A patch of aliphatic side chains on β-strands, bordered by lysines and glutamates, poses a mixed chemical problem: a binder has to cover the greasy surface without stranding the charges and backbone polar groups around it. That is the site here on ferrous iron transport protein A from Ignavibacteria, and the binder is a nanobody. All the structures and binding outcomes that follow are computed predictions, not measurements.

The target sequence is: MTKKNVKHKLKSETLDTVKKGMKVIIATLPDGIEKAQLIRLGITKGSVVLCLERLPGGTIVLKRNRQEIAIGYPLAKKIKFSPDDNA

The starting nanobody is: EVQLLESGGGEVQPGGSLRLSCAASGFTVSDYMMSWYRQAPGKQREWVSVILTNGQTFYAESVKGRFTISRDNAKNTLYLQMSSLRAEDTAVYYCAKTDVRGGGSVYDYWGQGTLVTVKP

Backbone model:
């Protein structure tokens, strides 16, 4: 029986893997001080963010509403999102 | 209509300085993420610098400390101040506006570019 569903198998769901043009929904934030920092930047569970660019060195520039938010690689690795498999 | 017009390129000796300008029309420069890219002969286009709407800036490692991105809101113009120029900086320099259309699509508008030549 041939499977015709070509949806992606489960992939890494942390923000460091997001590519330019992807729109994703924030699922999990790290605990503690980093959570507070993300909340100050406007990133909470359920936030819809759009990746504007991946800069060399791993910094990711996201758009949320009218704001641009730069997140460095170490922090991006700690943030999980719901992947957009239908792109 | 969105237009981006780069200028300020030219020939320069090693160690010299140039200021590139990108005059924008059809949008307000300070409302968008604005970037500089460059393309050397025979090479792929590479990112140089970006300024975010909040004024935060980032630079490619190869230009850090030598190049400064800025903008003048009264003139609606993006700048790249280049100093301590080297032969490896020879390239056509492009400014770019990053935009988000309805539905969330990301795309860039590009200027025609301005040539910077650093003599060997």
């Amino acid at each position: 029986m041939t499977k015709k569903n070509v949806k992606h198998k489960l992939k890494s769901e942390t923000l460091d893997t997001v590519k330019k043009g992807m729109k994703v929904i924030i699922a999990t934030l790290p605990d503690g001080i980093e959570k507070a920092q993300l909340i100050r930047l406007g990133i909470t569970k359920g936030s819809v963010v759009l990746c504007l660019e991946r800069l060399p060195g791993g910094t990711i520039v996201l758009k949320r509403n009218r704001q641009e938010i730069a997140i460095g690689y170490p922090l991006a690795k700690k943030i999980k999102f719901s992947p957009d498999d239908n792109a | 209509e969105v237009q981006l017009l780069e200028s300020g390129g030219g020939e320069v000796q090693p160690g010299g300085s140039l200021r590139l300008s990108c005059a924008a029309s059809g949008f307000t420069v300070s409302d968008y993420m604005m970037s500089w890219y460059r393309q050397a002969p025979g090479k792929q286009r590479e990112w140089v610098s970006v300024i975010l709407t909040n004024g935060q800036t980032f630079y490619a490692e190869s230009v850090k400390g030598r190049f400064t991105i800025s903008r003048d809101n009264a003139k609606n113009t993006l700048y790249l101040q280049m100093s301590s120029l080297r032969a490896e900086d020879t390239a056509v320099y492009y400014c770019a506006k990053t935009d988000v259309r309805g539905g969330g699509s990301v795309y860039d508008y590009w200027g025609q570019g301005t040539l910077v030549t650093v003599k060997p």

Numbering runs sequentially along each chain and follows no antibody scheme. At the outset, the nanobody's Met33 in CDR1 lies against target Leu52, Glu53 and Val61. CDR2 covers target Leu55, Val61, Glu68 and Ala70, while CDR3 reaches target Lys20, Gly21, Leu50 and Lys63. From the framework, Trp47 rests on target Leu55 and Pro56, and Tyr37 hydrogen-bonds to target Glu53. Every substitution is in the nanobody, and each variant is made from and compared with the parent, the best design so far.

The first variant changes Gln56 to Leu and Phe58 to Val in CDR2. The glutamine only grazes target Ala70, while the ring lies on target Leu55 and Ala70. Predicted affinity falls, and the parent stays. Leu56 is no more engaged than the glutamine, and Val58 keeps only target Leu55. A short, β-branched side chain may fill this space poorly, though the substitutions are not tested apart.

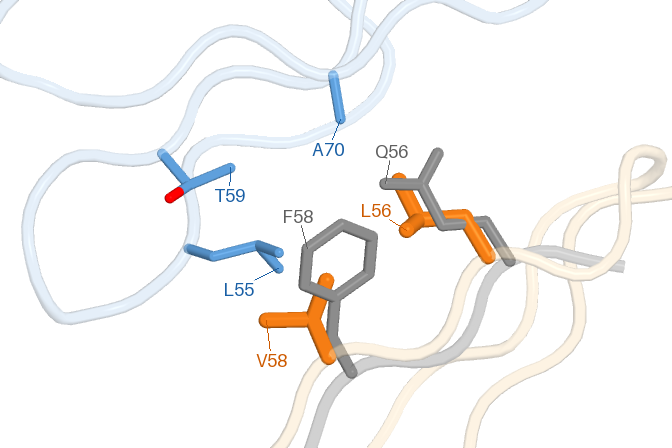
Phe58 to Val and Gln56 to Leu, with old side chains in gray, new ones in orange, and target Leu55, Thr59 and Ala70 in blue. Each close-up shows one of several predicted models, with close polar atoms joined by dashes; the discussion ignores those that don't recur across predictions.

Next, Met33 to Arg comes with Leu52 to Gly. The methionine sits on target Leu52, Glu53 and Val61, and the nanobody's leucine on target Val61 and Glu68. This variant is far inferior by the score and cannot be placed reliably on the target. Putting a charge against aliphatic surface while deleting a neighboring hydrophobic side chain probably dismantles the center of the interface.

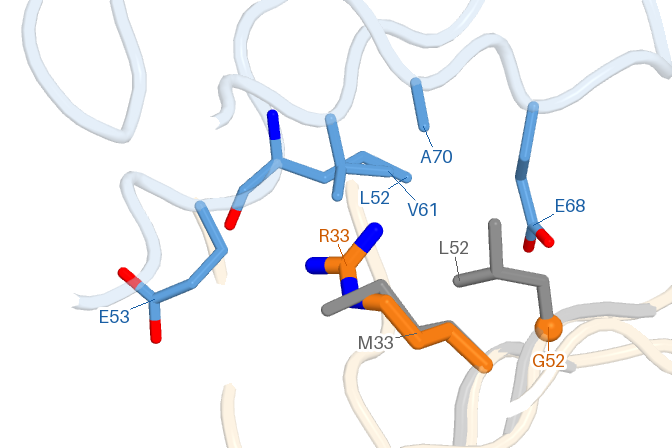
Met33 to Arg and Leu52 to Gly, overlaid on the parent's pose beside target Leu52, Glu53, Val61 and Glu68.

Tyr32 to Glu and Asp108 to Gln alter a CDR1 ring that brushes target Glu68 and a CDR3 carboxylate that forms a salt bridge with target Lys20. Predicted affinity falls steeply, and no dependable binding geometry emerges. A new negative charge near target Glu68 could be responsible, as could losing the ring's support of its own loop, but neither can be separated from the lost salt bridge.

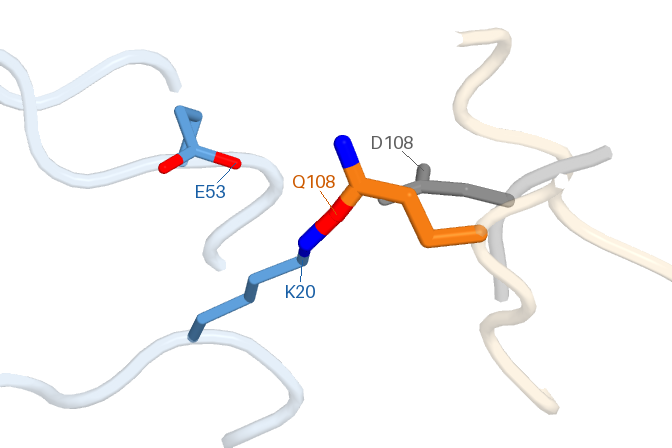
Asp108 to Gln, with target Lys20 and Glu53.

Another variant takes Leu52 to Val and Gly104 to Leu. The original leucine touches target Val61 and Glu68, and the CDR3 glycine just reaches target Leu50. By the score the result is much inferior, with no trustworthy pose to inspect. Valine preserves hydrophobicity but not reach, so a gap over target Val61 is a reasonable suspicion, although the CDR3 substitution may contribute.

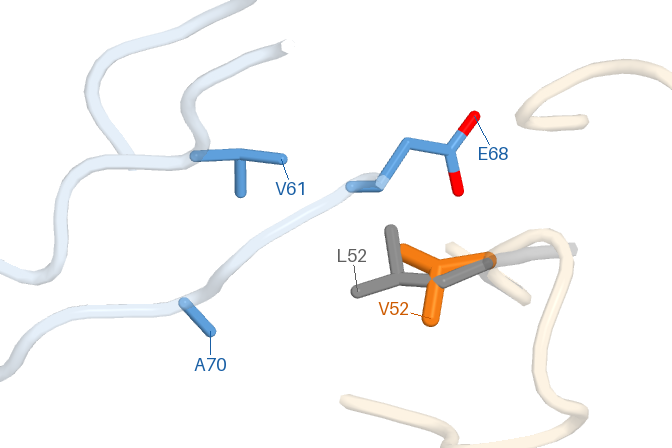
Leu52 to Val, superimposed on the parent's pose with target Val61, Glu68 and Ala70.

Tyr32 to Asn is paired with Val106 to Tyr. Tyr32 is at the fringe of target Glu68, while Val106 in CDR3 nestles against target Lys20, Gly21 and Leu50. Predicted affinity falls. Asn32 remains peripheral, Tyr106 holds only target Lys20 and Gly21, and the nanobody's Met33 loses target Val61. That distant loss suggests that one or both substitutions shift how the nanobody sits.

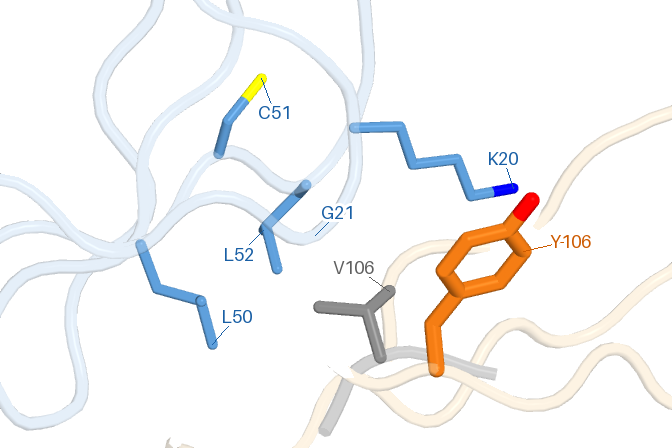
Val106 to Tyr among target Lys20, Gly21, Leu50 and Leu52.

In CDR2, Asn54 to Gln accompanies Phe58 to Val. The asparagine skims target Glu68, and the phenylalanine covers target Leu55 and Ala70. The variant is inferior by the score. Gln54 gains a hydrogen bond to the backbone of target Glu68, while Val58 again touches only target Leu55. Both variants with this valine lose ground, which casts suspicion on it without isolating it.

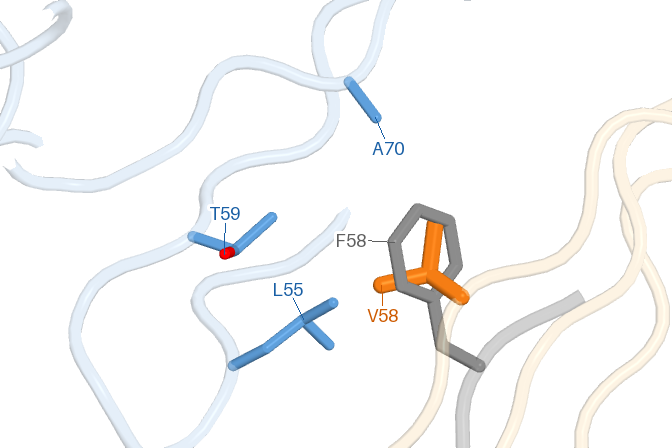
Phe58 to Val, facing target Leu55, Thr59 and Ala70.

Tyr32 to His, Gln56 to Trp and Gly104 to Tyr replace residues in glancing contact with target Glu68, Ala70 and Leu50, respectively. Predicted affinity falls. Trp56 does settle on target Ala70, but His32 stays marginal and Tyr104 only brushes target Gly21, Lys23 and Leu50. The nanobody's Met33 again leaves target Val61, so packing at the rim may come at the center's expense.

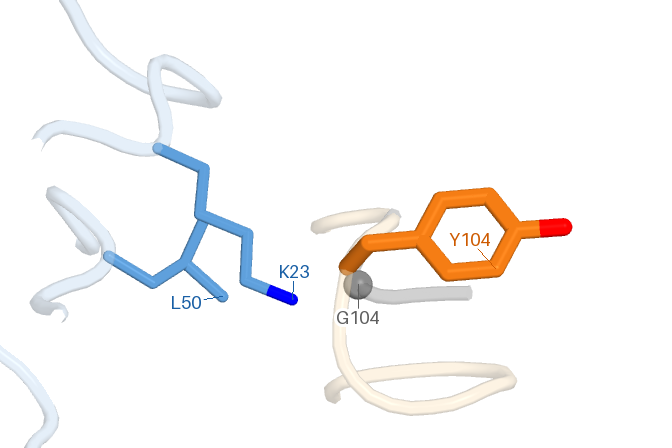
Gly104 to Tyr near target Lys23 and Leu50.

Val50 to Ser changes a CDR2 residue resting on target Leu55, and Gly104 to Thr changes the glycine beside target Leu50. The pair proves inferior by the score. Ser50 has no persistent contact, Thr104 merely grazes target Lys23 and Leu50, and the nanobody's Leu52 comes off target Glu68. A small hydroxyl side chain is presumably a poor partner for the target's leucine.

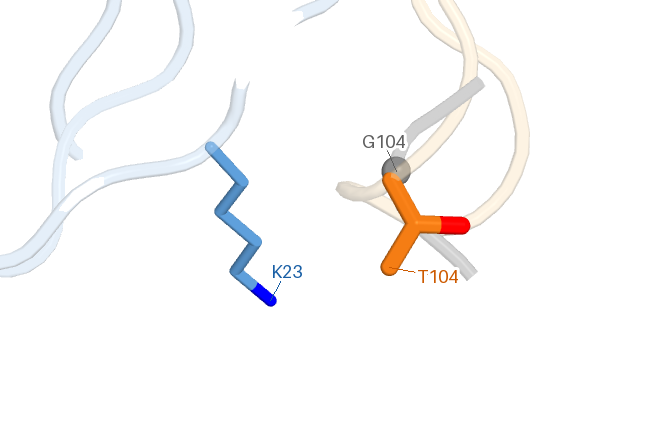
Gly104 to Thr beside target Lys23.

Then come Thr53 to Val and Gly104 to Val. Thr53 in CDR2 packs against target Glu68 and hydrogen-bonds to it through both backbone and side chain, whereas the glycine hardly meets target Leu50. Predicted affinity falls. Val53 keeps the packing and backbone bond, and Val104 makes only faint contacts. Since valine has nearly threonine's shape, the missing side-chain hydrogen bond is a likely cost.

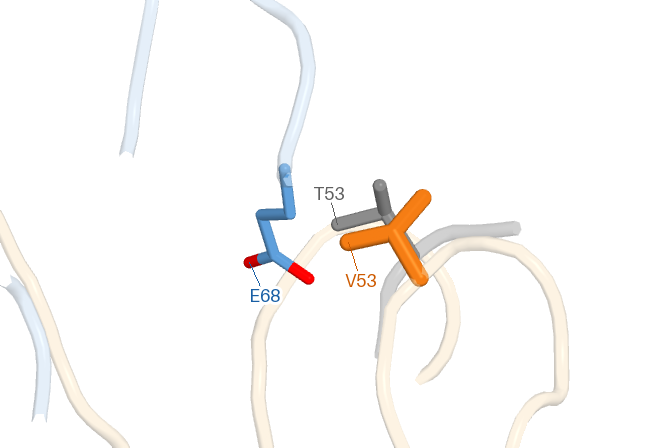
Thr53 to Val next to target Glu68.

Within CDR3, Val100 to Tyr is combined with Gly103 to Arg. The valine contacts target Leu50 and Lys63, and the glycine has no stable partner. This variant is inferior to the parent by the score. Tyr100 retains target Lys63 but gives up target Leu50, and Arg103 finds nothing to hold. The compact valine may simply fit between the two target side chains better than a ring does.

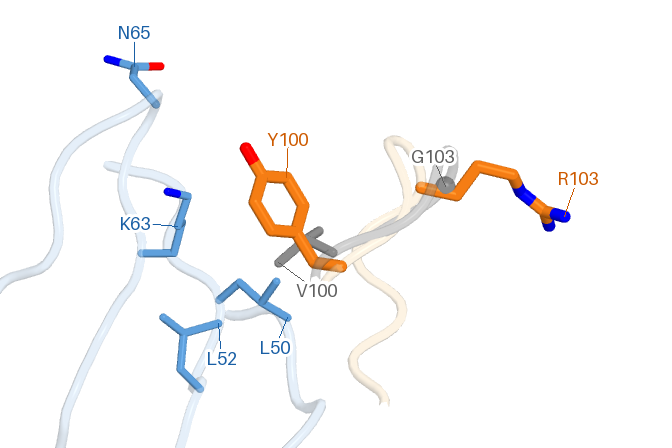
Val100 to Tyr and Gly103 to Arg, with target Leu50, Leu52, Lys63 and Asn65.

The next variant carries Thr53 to Asn, Val106 to Pro and Tyr107 to Thr. Thr53 bonds to target Glu68, Val106 lies on target Lys20, Gly21 and Leu50, and Tyr107 makes no lasting contact. Predicted affinity rises, and all three substitutions enter the new parent. Asn53 keeps the packing and backbone bond to target Glu68 and reaches the backbone of target Arg66. Pro106 exchanges target Leu50 for target Leu52, Thr107 stays clear, and the nanobody's Tyr37 loses its bond to target Glu53. An amide suited to backbone groups and a proline that stiffens the loop are both plausible contributors.

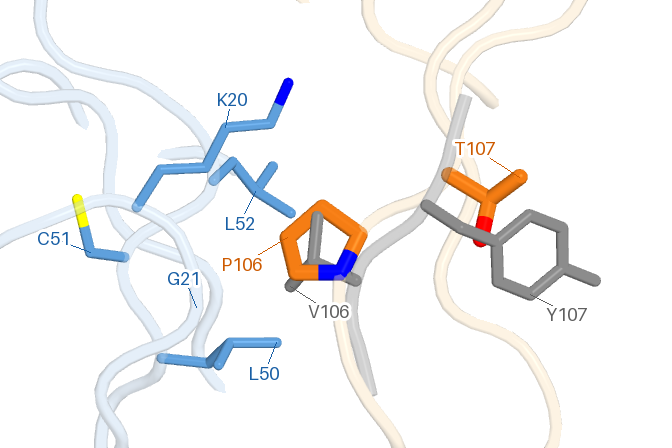
Val106 to Pro and Tyr107 to Thr, with target Lys20, Gly21, Leu50 and Leu52.

On this parent, Tyr32 to Phe, Leu52 to Val and Asp108 to Glu are made together. Tyr32 brushes target Glu68, Leu52 sits on target Val61, and Asp108 pairs with target Lys20 while lying near the like charge of target Glu53. Predicted affinity falls sharply, and the complex has no reliable arrangement. Each substitution is conservative, but Val52 recurs in a severe loss, strengthening the inference that leucine's shape matters.

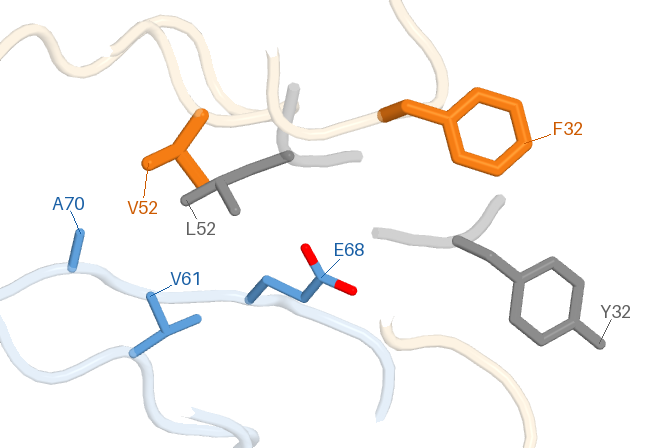
Leu52 to Val and Tyr32 to Phe, with target Val61, Glu68 and Ala70.

Thr57 to Ile and Gly104 to Arg replace a CDR2 residue without a steady partner and the glycine at the edge of target Leu50. The variant is superior by the score and becomes the parent. The new side chains' own contacts do not explain this: Ile57 remains off the target, and Arg104 approaches the like charge of target Lys23. However, the nanobody's Leu52 and Gln56 now pack against target Ala70, and Gln56 bonds to its backbone, so the benefit may be an indirect reseating of CDR2.

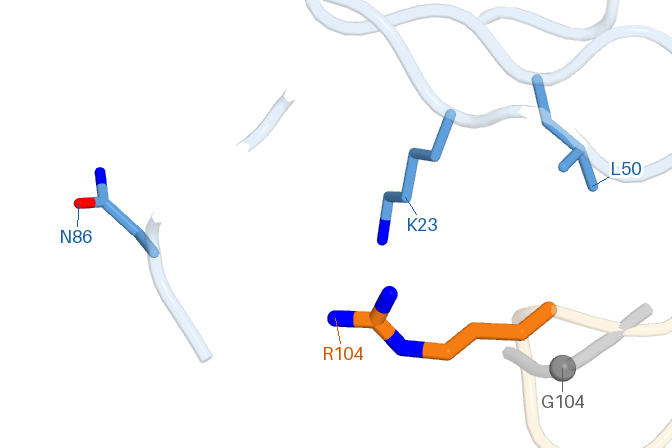
Gly104 to Arg, with target Lys23, Leu50 and Asn86.

Phe58 to Leu is tried with Asp108 to Ser. The ring now spans target Leu55, Thr59 and Ala70, and the aspartate still bridges to target Lys20 close to target Glu53. Predicted affinity rises, so both are carried forward. Leu58 touches only target Thr59, and Ser108 makes no sustained contact. An exposed salt bridge can be worth little, and relieving repulsion from target Glu53 may outweigh it. Leucine may also fit where the shorter valine does not, though the parents differ.

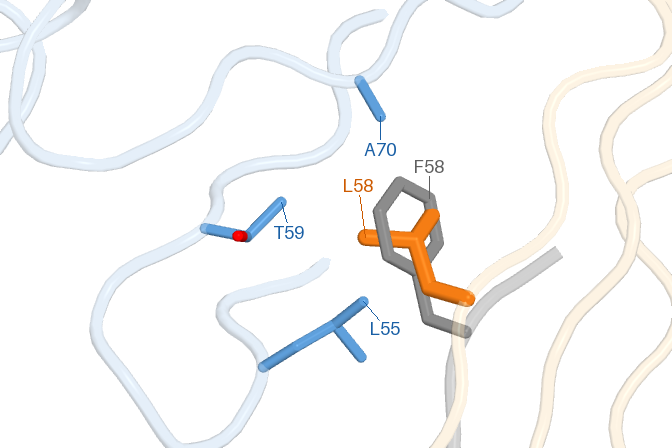
Phe58 to Leu opposite target Leu55, Thr59 and Ala70.

Leu52 to Tyr, Gln56 to Ser and Pro106 to Tyr follow. In the parent, Leu52 contacts target Val61, Glu68, Ile69 and Ala70, Gln56 packs and bonds at target Ala70, and Pro106 meets target Lys20, Gly21 and Leu52. The variant is far inferior by the score, and its placement is too uncertain to read contacts. Large rings probably crowd these fitted positions, and serine may be too short to replace glutamine's bond.

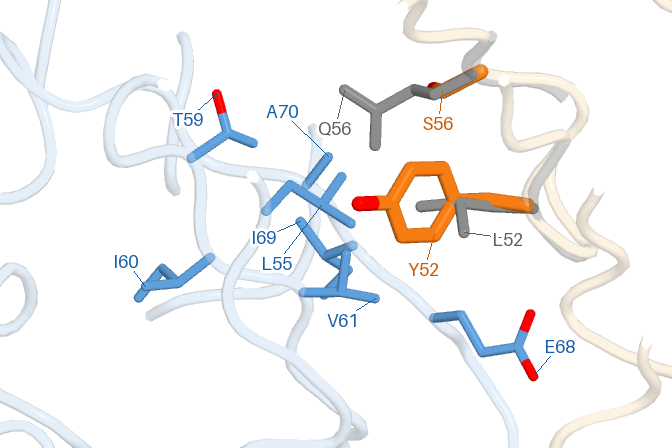
Leu52 to Tyr and Gln56 to Ser, laid over the parent's pose near target Val61, Glu68, Ile69 and Ala70.

Asn54 to Arg and Gln56 to Ala replace amides that hydrogen-bond to the target backbone, at Glu68 and Ala70 respectively. Here predicted affinity falls. Arg54 packs against target Gln67 and hydrogen-bonds to it, while Ala56 loses touch with the target. The new interaction apparently does not repay the loss of the backbone bonds.

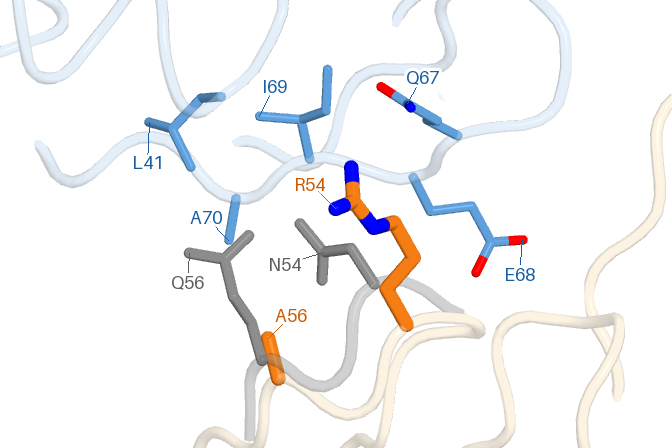
Asn54 to Arg and Gln56 to Ala, with target Gln67, Glu68, Ile69 and Ala70.

Asn53 to Ser is coupled with Arg104 to Tyr. In this parent, Asn53 bonds to the backbone of target Arg66 and Glu68, and Arg104 lies against target Ala87 and bonds to its backbone. Predicted affinity falls a long way. Ser53 still bonds to target Glu68 but not target Arg66, and Tyr104 only skims target Gly21 and Leu50. The nanobody's Met33 also loses target Leu52, and its Leu58 loses target Thr59, suggesting that the polar contacts help hold the hydrophobic ones in register.

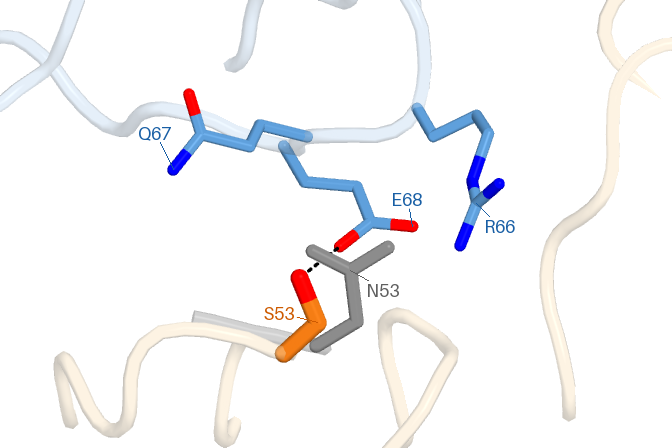
Asn53 to Ser alongside target Arg66, Gln67 and Glu68.

Tyr32 to Lys in CDR1 and Thr98 to His in CDR3 change two residues that lightly touch target Glu68. By the score this variant is greatly inferior, and no credible pose is found. Such faint original contacts do not explain the loss; these residues may instead support the shape of the loops.

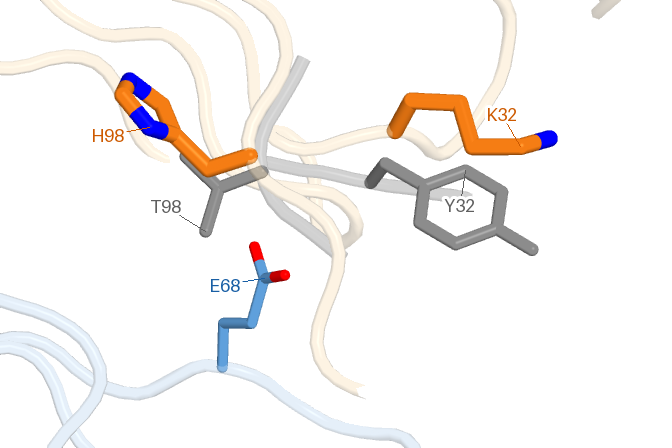
Thr98 to His and Tyr32 to Lys around target Glu68.

The best design overall is the one completed by Phe58 to Leu and Asp108 to Ser, which also inherits Asn53, Ile57, Arg104, Pro106 and Thr107. It is far superior to the start by the score, and its interface is predicted with confidence.

Its sequence is: EVQLLESGGGEVQPGGSLRLSCAASGFTVSDYMMSWYRQAPGKQREWVSVILNNGQILYAESVKGRFTISRDNAKNTLYLQMSSLRAEDTAVYYCAKTDVRGGRSPTSYWGQGTLVTVKP

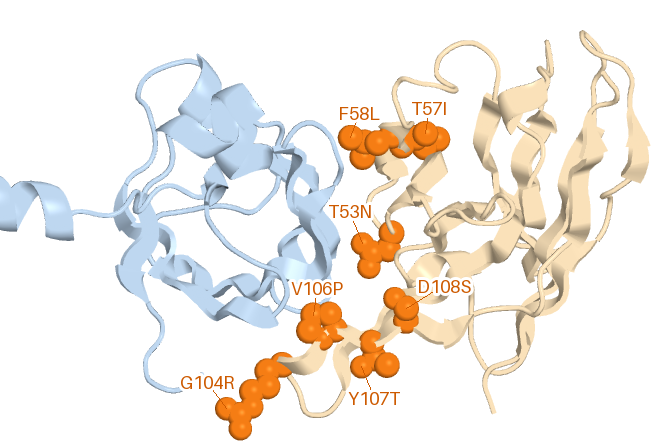
The whole final complex, with the target in pale blue, the nanobody in pale orange, and side chains that differ from the start as orange spheres.

For this target, the predictions favor moderately sized hydrophobic side chains at the center: the nanobody's Met33 and Leu52 over target Val61, Leu58 on target Thr59, and Val100 between target Leu50 and Lys63. Framework Trp47 covers target Leu55 and Pro56, and a compact Pro106 fits against target Lys20, Gly21 and Leu52. Beside this packing, they favor amides at nanobody positions 53, 54 and 56 that hydrogen-bond to the target backbone at Arg66, Glu68 and Ala70. At the rim, the preferred design has Arg104 reaching target Ala87 and a small neutral residue at position 108 in place of an acid near target Glu53.

The predictions argue against shrinking or enlarging the nanobody's Leu52, charging its Met33, replacing its Tyr32, making its Val50 polar, shortening position 58 to valine, or putting aromatic rings at positions 100, 104 and 106. Because every variant combines substitutions, these preferences are inferences, firmest where a pattern repeats, as at the nanobody's Leu52.